User: A leucine sits on a helix of my target, an AB hydrolase-1 domain-containing protein, near a strand and several acidic side chains. What suits such a surface?

The target sequence is: MLSFFVASSADGRVRVRHGYFGQIPETLRTRLSVRVAGTGPDVVLIHGLGASSRYFTPLAQELSRDHRVIVPELPGHGKNMDDGRPVSVARFAHEVSLALRTLNVKDAVILGHSMGAQVSIEIARSRPELLKHLIIAAPAVNDREDTLFRQARRLLQDFPHELNAVKAILLVDYLRCGIPWWAKSCAQMLDYPTIDYLGSVPVPVDVVCGTKDSLSPPDFGLRLVADAPNAKLSVFEDAAHGFNYSHFEQLAQLVRAAG

The starting nanobody is: QVQLQESGGGLVQAGGSLRLSCAASGRTDSIIFMGWFRQAPGKEREFVAAIWLDNDEIKYVDSVKGRFTISRDNSKNTVYLEMNSLKPEDTAVYYCGAFALERKNKAKAQVEKYWGQGTQVTVSS

Predicted structure:
Amino acid sequence: MLSFFVASSADGRVRVRHGYFGQIPETLRTRLSVRVAGTGPDVVLIHGLGASSRYFTPLAQELSRDHRVIVPELPGHGKNMDDGRPVSVARFAHEVSLALRTLNVKDAVILGHSMGAQVSIEIARSRPELLKHLIIAAPAVNDREDTLFRQARRLLQDFPHELNAVKAILLVDYLRCGIPWWAKSCAQMLDYPTIDYLGSVPVPVDVVCGTKDSLSPPDFGLRLVADAPNAKLSVFEDAAHGFNYSHFEQLAQLVRAAG
Amino acid sequence: QVQLQESGGGLVQAGGSLRLSCAASGRTDSIIFMGWFRQAPGKEREFVAAIWLDNDEIKYVDSVKGRFTISRDNSKNTVYLEMNSLKPEDTAVYYCGAFALERKNKAKAQVEKYWGQGTQVTVSS
Repeated sequence: MLSFFVASSADGRVRVRHGYFGQIPETLRTRLSVRVAGTGPDVVLIHGLGASSRYFTPLAQELSRDHRVIVPELPGHGKNMDDGRPVSVARFAHEVSLALRTLNVKDAVILGHSMGAQVSIEIARSRPELLKHLIIAAPAVNDREDTLFRQARRLLQDFPHELNAVKAILLVDYLRCGIPWWAKSCAQMLDYPTIDYLGSVPVPVDVVCGTKDSLSPPDFGLRLVADAPNAKLSVFEDAAHGFNYSHFEQLAQLVRAAG
Repeated sequence: QVQLQESGGGLVQAGGSLRLSCAASGRTDSIIFMGWFRQAPGKEREFVAAIWLDNDEIKYVDSVKGRFTISRDNSKNTVYLEMNSLKPEDTAVYYCGAFALERKNKAKAQVEKYWGQGTQVTVSS
């Protein structure tokens, strides 16, 4: 049974049905809420820590005009229930990959935001047949000296720069995620070796950073592309961490240029 | 249009020192990052040290901390790498990299990467 919903620019609302993918073997089957909109070449949008598919709505609506846009929600996020299984970036990537296979995704542009960038890197490394191009927007910074408290503080420092609509979406999503799952996921995000793994991604990569983003500043983006010949860096002016919402038109242009 | 010229490589015994230089020329006003990378035979290129020119932030890879020092000469668009207490595992071709921020429109800029030709550093035991 396929769980899906459709975002429509005329309607602006979607019906979400949480279910499971009927062709996945019972021992590997997972339930994943996925928003699907439009027809055409595949685009996959992967959200970050504590968020949901909701902050991708403007980007998904714009891209759905000429793409099939697929927006999965990670385990324990959005409308997916916490199933108590161990958290890791690799687990998130595996479960998203299974959902994408069930939807017959091939040669997609995959865009990951924040922790979703790490999930997307892991998908590209383990299942390169799923995508032709990787975009990592505001990629989560892993600093071996960084802590949960520093991450929470950086989130608070970023928040005043966000649009009110983004604030409202994220407050609901963070409450739905809950502190224990958020903390476990954050710990795994901090441990993922983003810089080391980016160079092994076998497809072209675009890295995007915003000038007002205190969580993923442009200097981290420079570090990422310095060691990755397959990677380019774009910097968006006046963009805070939630620029996947506020600067969706510029991201849509990057997606269309990729494919 | 940025050209990078490295110098200062060579052969040195373990425990010795070398100083690498990288001079940038051409359109240097847009450079925001200069740094050093190295590639040993049969290995991938790795980051060594860098300086961000807008705020003078410096980063090193862990294996060279305390032994290598990066610095710059503001008047000459030149970056230096002082390499002390050299070990055989530091043997590599050292590349200078400069990254320039090039505006594409009023809301977006893109980083262009420029590389030097590399200079050989060989540390004998």

Reply: Every structure and effect on binding here comes from prediction, not laboratory measurement. Numbering runs sequentially along each chain rather than by an antibody scheme, and residues above 200 are the target's. Each variant is compared with the parent, the best design so far. The starting nanobody has no reliable pose, so its contacts are unknown.

User: What does V111A do in CDR3?

Reply: It is predicted to be harmful. The variant also lacks a reliable pose, so no contact explains the loss.

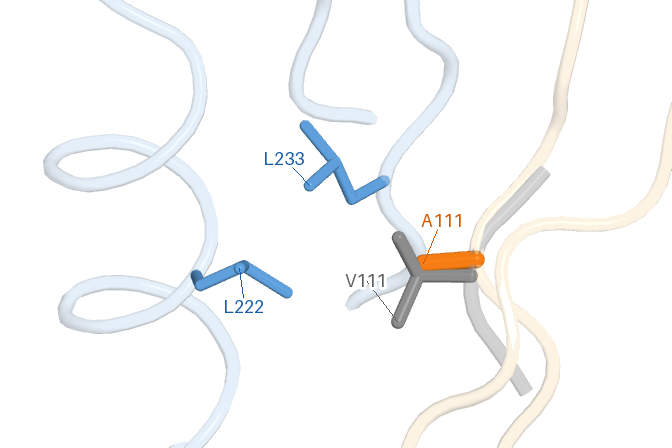
V111A is shown near target L222 and L233, with the old side chain gray, the new one orange and target residues blue. These views use one predicted model apiece and draw its polar contacts as dashes; some don't hold up in repeat predictions, and the text doesn't count them.

User: And A107G+K113R, both in CDR3?

Reply: The pair ranks lower. Placement stays uncertain, and the two effects cannot be separated.

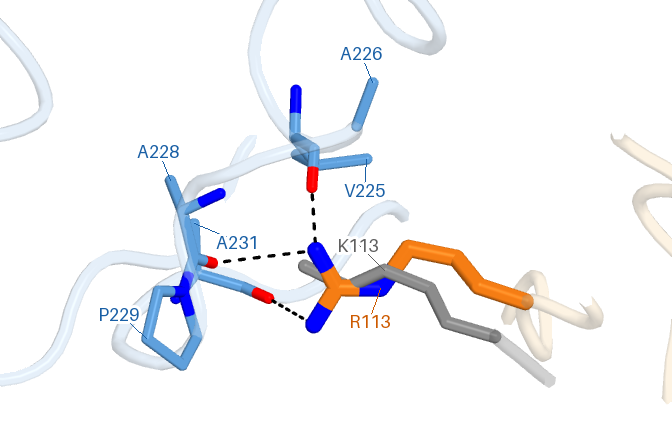
K113R is shown with target V225, A226, A228, P229 and A231.

User: What about E57K+Q110A, reversing a CDR2 charge and trimming a CDR3 side chain?

Reply: Predicted binding is weaker, again without a pose firm enough to interpret.

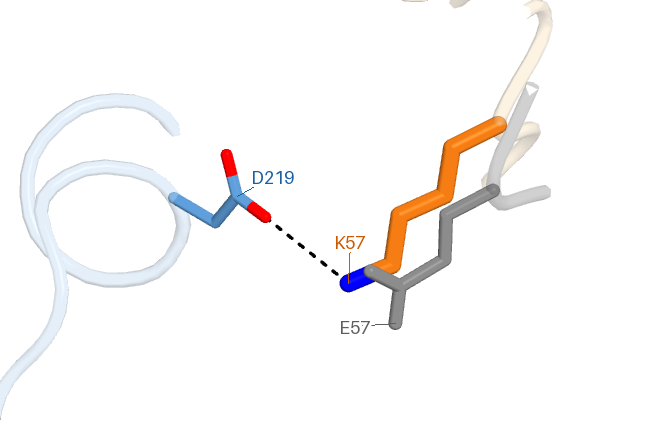
E57K is shown beside target D219.

User: How does A107G fare alone?

Reply: It is computed to be unfavorable in this parent. Glycine may loosen the loop, but no dependable structure supports that guess.

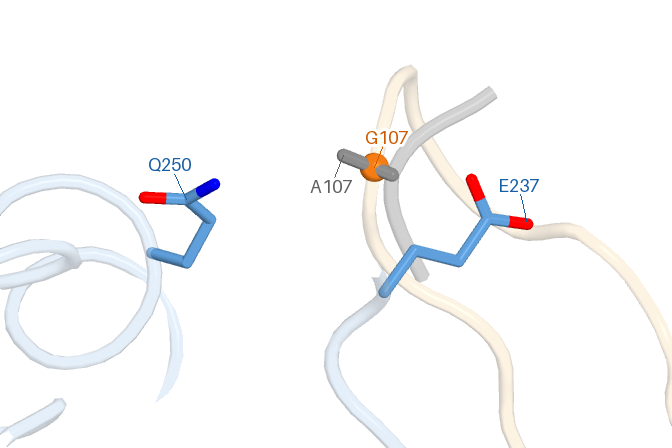
A107G is shown with target E237 and Q250.

User: Suppose CDR3 becomes more hydrophobic through K108F+A109V+K113F?

Reply: That is predicted to diminish binding. No clear pose emerges, and no single edit can be blamed.

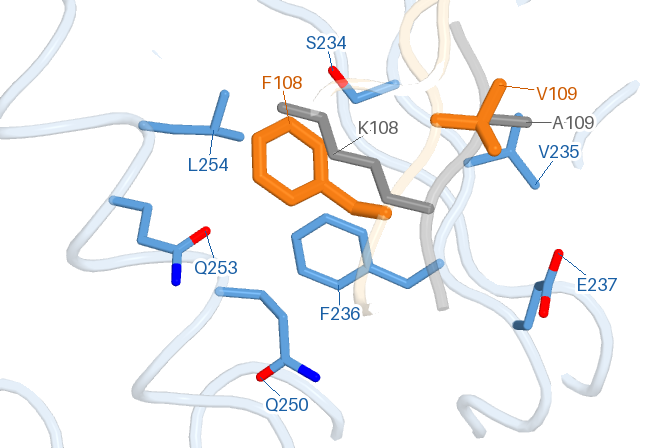
K108F and A109V are shown with target S234 through E237, Q250, Q253 and L254.

User: And K108V alone?

Reply: It is predicted to be helpful and becomes the parent. The nanobody now has a defined pose, with V108 resting against target F236 and Q250. Valine is compact, nonpolar and well suited to strands, so it may help CDR3 settle alongside the target's strand.

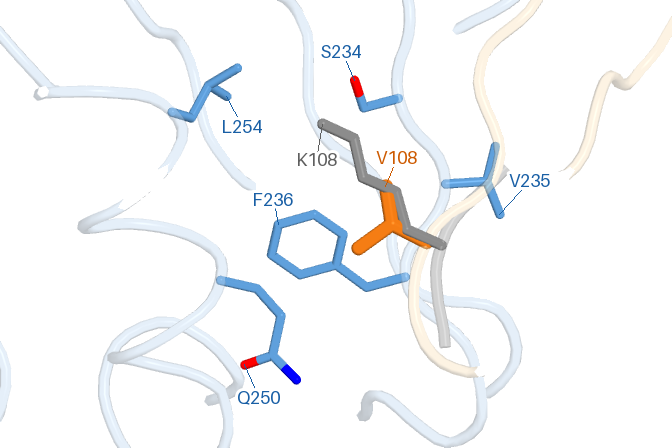
K108V is shown with target S234, V235, F236, Q250 and L254.

User: What about V111P+K113T? V111 contacts target L222 and L233 and hydrogen-bonds backbone to backbone with L233. K113 lies against V225 and hydrogen-bonds to the backbone of V225, A228 and A231.

Reply: Predicted binding is much weaker, and the pose becomes uncertain. Proline lacks the backbone NH used in strand pairing, while threonine is probably too short to reach the carbonyls that lysine does. Either could account for the loss.

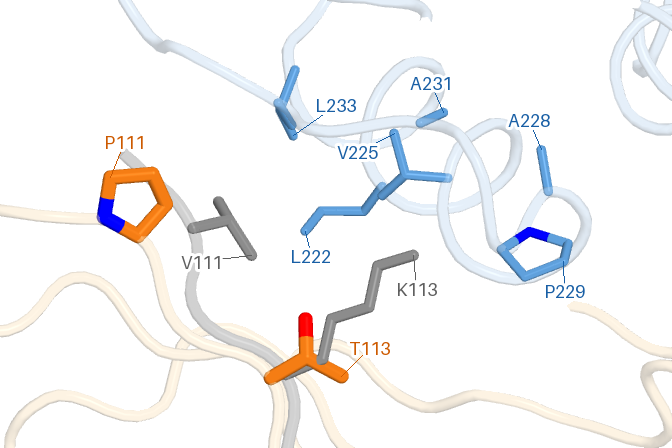
V111P and K113T are laid onto the parent's pose, with target L222, V225, A228, P229, A231 and L233.

User: What does E57D+F99L do? E57 sits near the like-charged target D219, and F99 in CDR3 leans on L222 and A226.

Reply: It ranks lower and has no trustworthy pose. Aspartate retains the negative charge and leucine offers less surface to the helix, though neither edit is isolated.

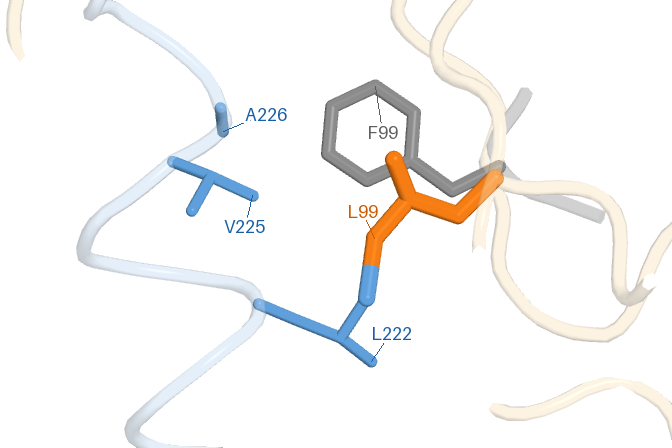
F99L is shown with target L222, V225 and A226.

User: L101 in CDR3 only grazes target V235. What about L101F?

Reply: It is computed to be unfavorable. F101 makes fuller contact with V235, and binder E57 is no longer close to D219. Both look beneficial, so the contacts do not explain the result.

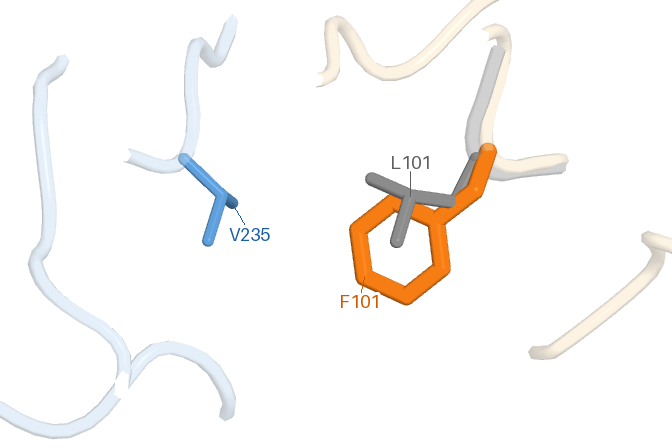
L101F is shown beside target V235.

User: And R103G+K106R in CDR3? R103 forms a salt bridge with target E237, which K106 just brushes.

Reply: The pair is predicted to be very harmful, leaving no reliable pose. Glycine cannot make the salt bridge and adds flexibility, a plausible cause, although K106R may contribute.

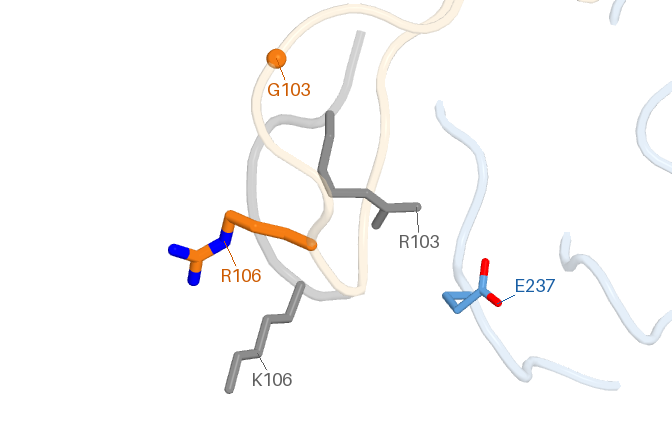
R103G and K106R are shown with target E237.

User: What about W52I+A109L+K113R? W52 in CDR2 covers target D219 and L222, and A109 pairs with the backbone of V235. K113 touches V225 and bonds to the backbone of V225, A228 and A231.

Reply: This is predicted to boost binding greatly and becomes the parent. I52 contacts D219, L109 keeps the backbone bond while reaching E237, and R113 keeps lysine's contacts and adds P229. Elsewhere, framework F47 meets target A226, and binder Q110 hydrogen-bonds to S234 and the backbone of L233. The fit seems closer along both helix and strand, but the credit belongs to the combination.

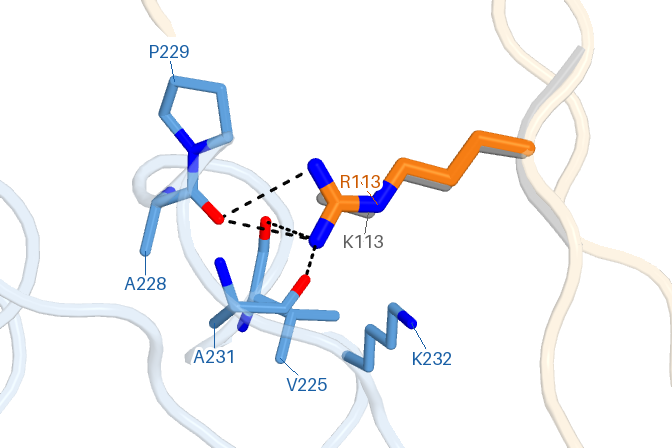
K113R is shown with target V225, A228, P229, A231 and K232.

User: N55 in CDR2 makes only glancing contact with target D219. What does N55D do?

Reply: It ranks far lower. D55 places a negative charge near D219, and binder F47 shifts from target A226 to D227. Since the side chain hardly changes shape, repulsion is the likely cause.

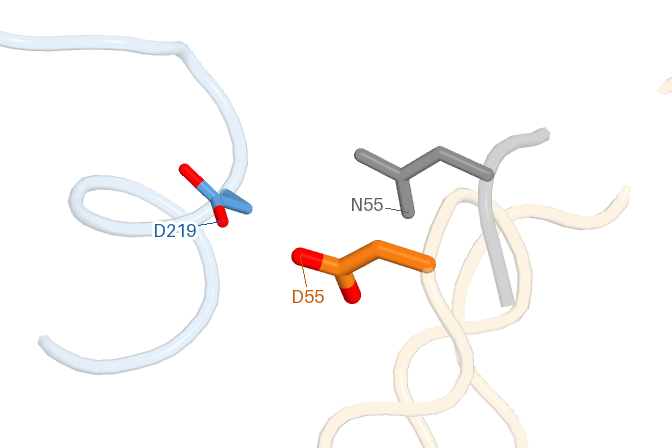
N55D is shown beside target D219.

User: How about F33L+A107G? F33 in CDR1 rests on target L222, while A107 touches Q250 and pairs with the backbone of E237.

Reply: Predicted binding is weaker. L33 still meets L222, and G107 keeps the backbone bond but gives up Q250. Binder F47 also loses its contacts with R223, A226 and D227, so a poorer fit on the helix may be responsible.

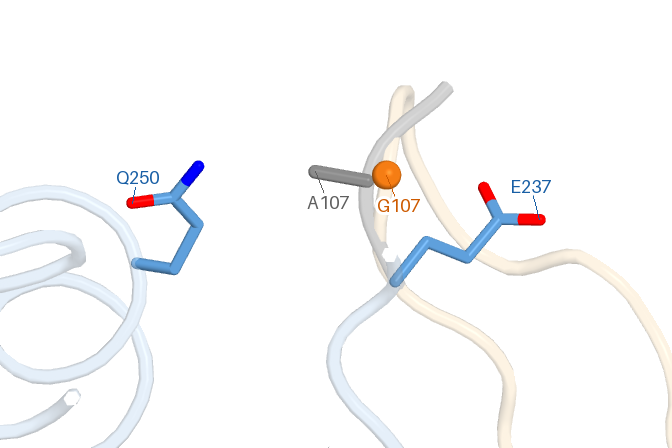
A107G is shown with target E237 and Q250.

User: And F33I+I52F+Q110R? F33 contacts target L222, I52 contacts D219, and Q110 bonds to S234 and the backbone of L233.

Reply: It is computed to be strongly unfavorable. I33 stays on L222, while F52 moves to L222 and R223. R110 keeps the S234 bond and gains a salt bridge with D206, but loses the L233 bond and approaches the positive K232. Binder K59 gains a salt bridge with D227, F47 trades R223 and a backbone bond to D227 for side-chain contact with D227, and F37 leaves A226. The new salt bridges apparently cannot offset the disturbed fit.

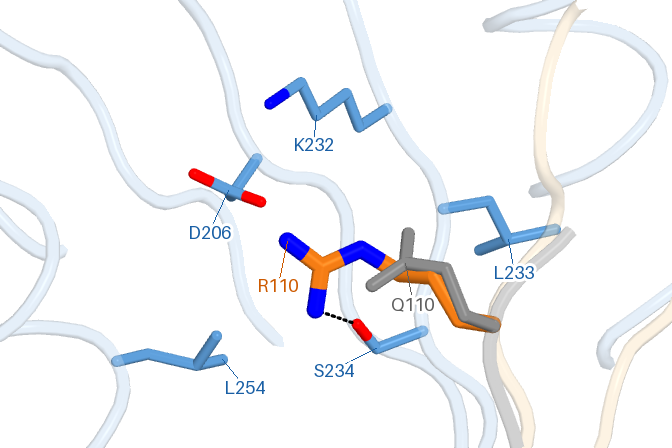
Q110R is shown with target D206, K232, L233, S234 and L254.

User: E57 sits near target D219 in this parent. What about E57S?

Reply: It is predicted to be helpful and is carried forward. S57 hardly touches D219, so the gain probably comes from relieving repulsion with a small neutral side chain.

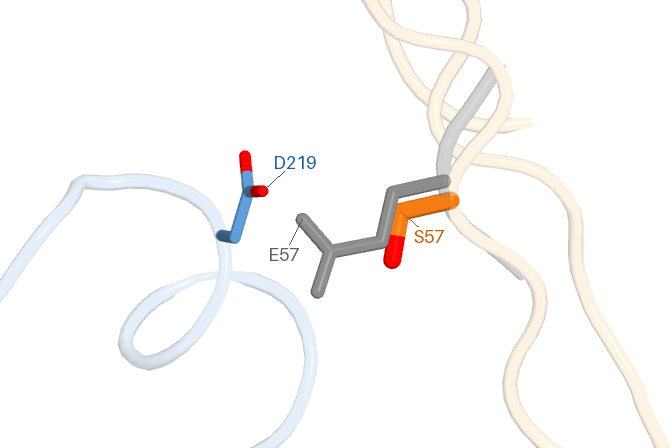
E57S is shown beside target D219.

User: D54 in CDR2 is also near D219. What does D54E do?

Reply: It is predicted to be harmless but no improvement, so the parent stays. E54 has no consistent target contact, perhaps because its longer side chain can turn toward solvent.

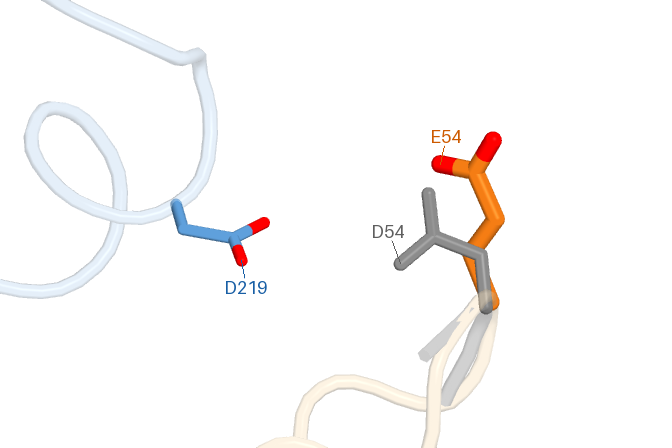
D54E is shown beside target D219.

User: What about F33M+A107G? F33 still rests on target L222, and A107 still touches Q250 and pairs with E237.

Reply: Predicted binding is stronger, and both edits are kept. M33 spans L222 and A226, while G107 retains only its backbone bond. Binder K59 gains a hydrogen bond to the backbone of R223, F47 exchanges R223 and its D227 backbone bond for packing against D227, and F37 leaves A226. Flexible methionine may fit the helix better than leucine does in F33L+A107G, but this parent also carries E57S, so the comparison is imperfect.

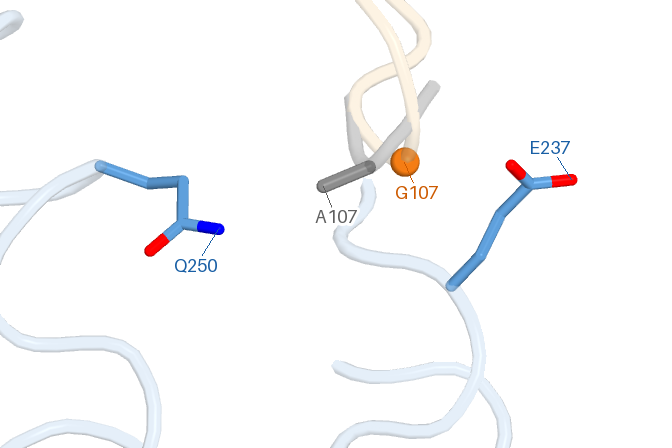
A107G is shown with target E237 and Q250.

User: Which design is best overall?

Reply: This last variant, which ranks far higher than the start and has a confidently predicted interface. It carries F33M+W52I+E57S+A107G+K108V+A109L+K113R.

Its sequence is: QVQLQESGGGLVQAGGSLRLSCAASGRTDSIIMMGWFRQAPGKEREFVAAIILDNDSIKYVDSVKGRFTISRDNSKNTVYLEMNSLKPEDTAVYYCGAFALERKNKGVLQVERYWGQGTQVTVSS

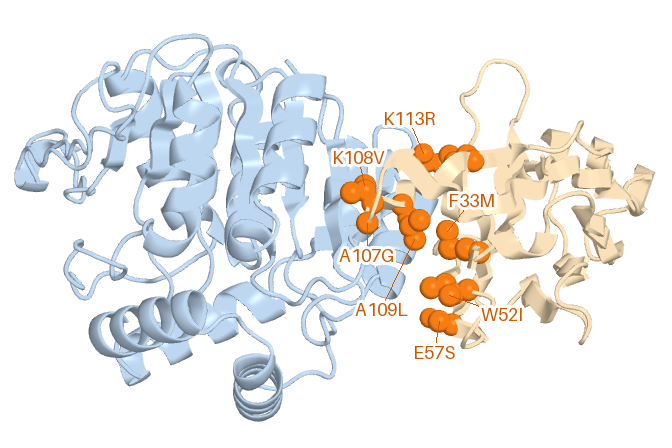
The whole final complex is shown with the target pale blue, the binder pale orange and side chains that differ from the start as orange spheres.

User: So what does this target want from a binder?

Reply: The predictions favor a CDR3 that runs along the target's strand, with binder G107, L109 and V111 pairing with the backbone of E237, V235 and L233. They favor a compact nonpolar residue at 108 against F236 and Q250, and leucine over phenylalanine at 101 beside V235.

On the helix, the modelled interface covers target L222 and A226 with hydrophobic side chains from binder I32, M33, F47, I52, F99 and V111. Long basic side chains hold the edges: R103 pairs with target E237, R113 reaches the backbone of V225, A228 and A231, and K59 reaches that of R223.

Near target D219, the predictions favor neutral residues over acidic ones at binder positions 55 and 57. They also argue against proline in the paired strand, shortening residues 103 or 113, and a positive charge at 110 beside target K232, although those warnings rest on combined edits.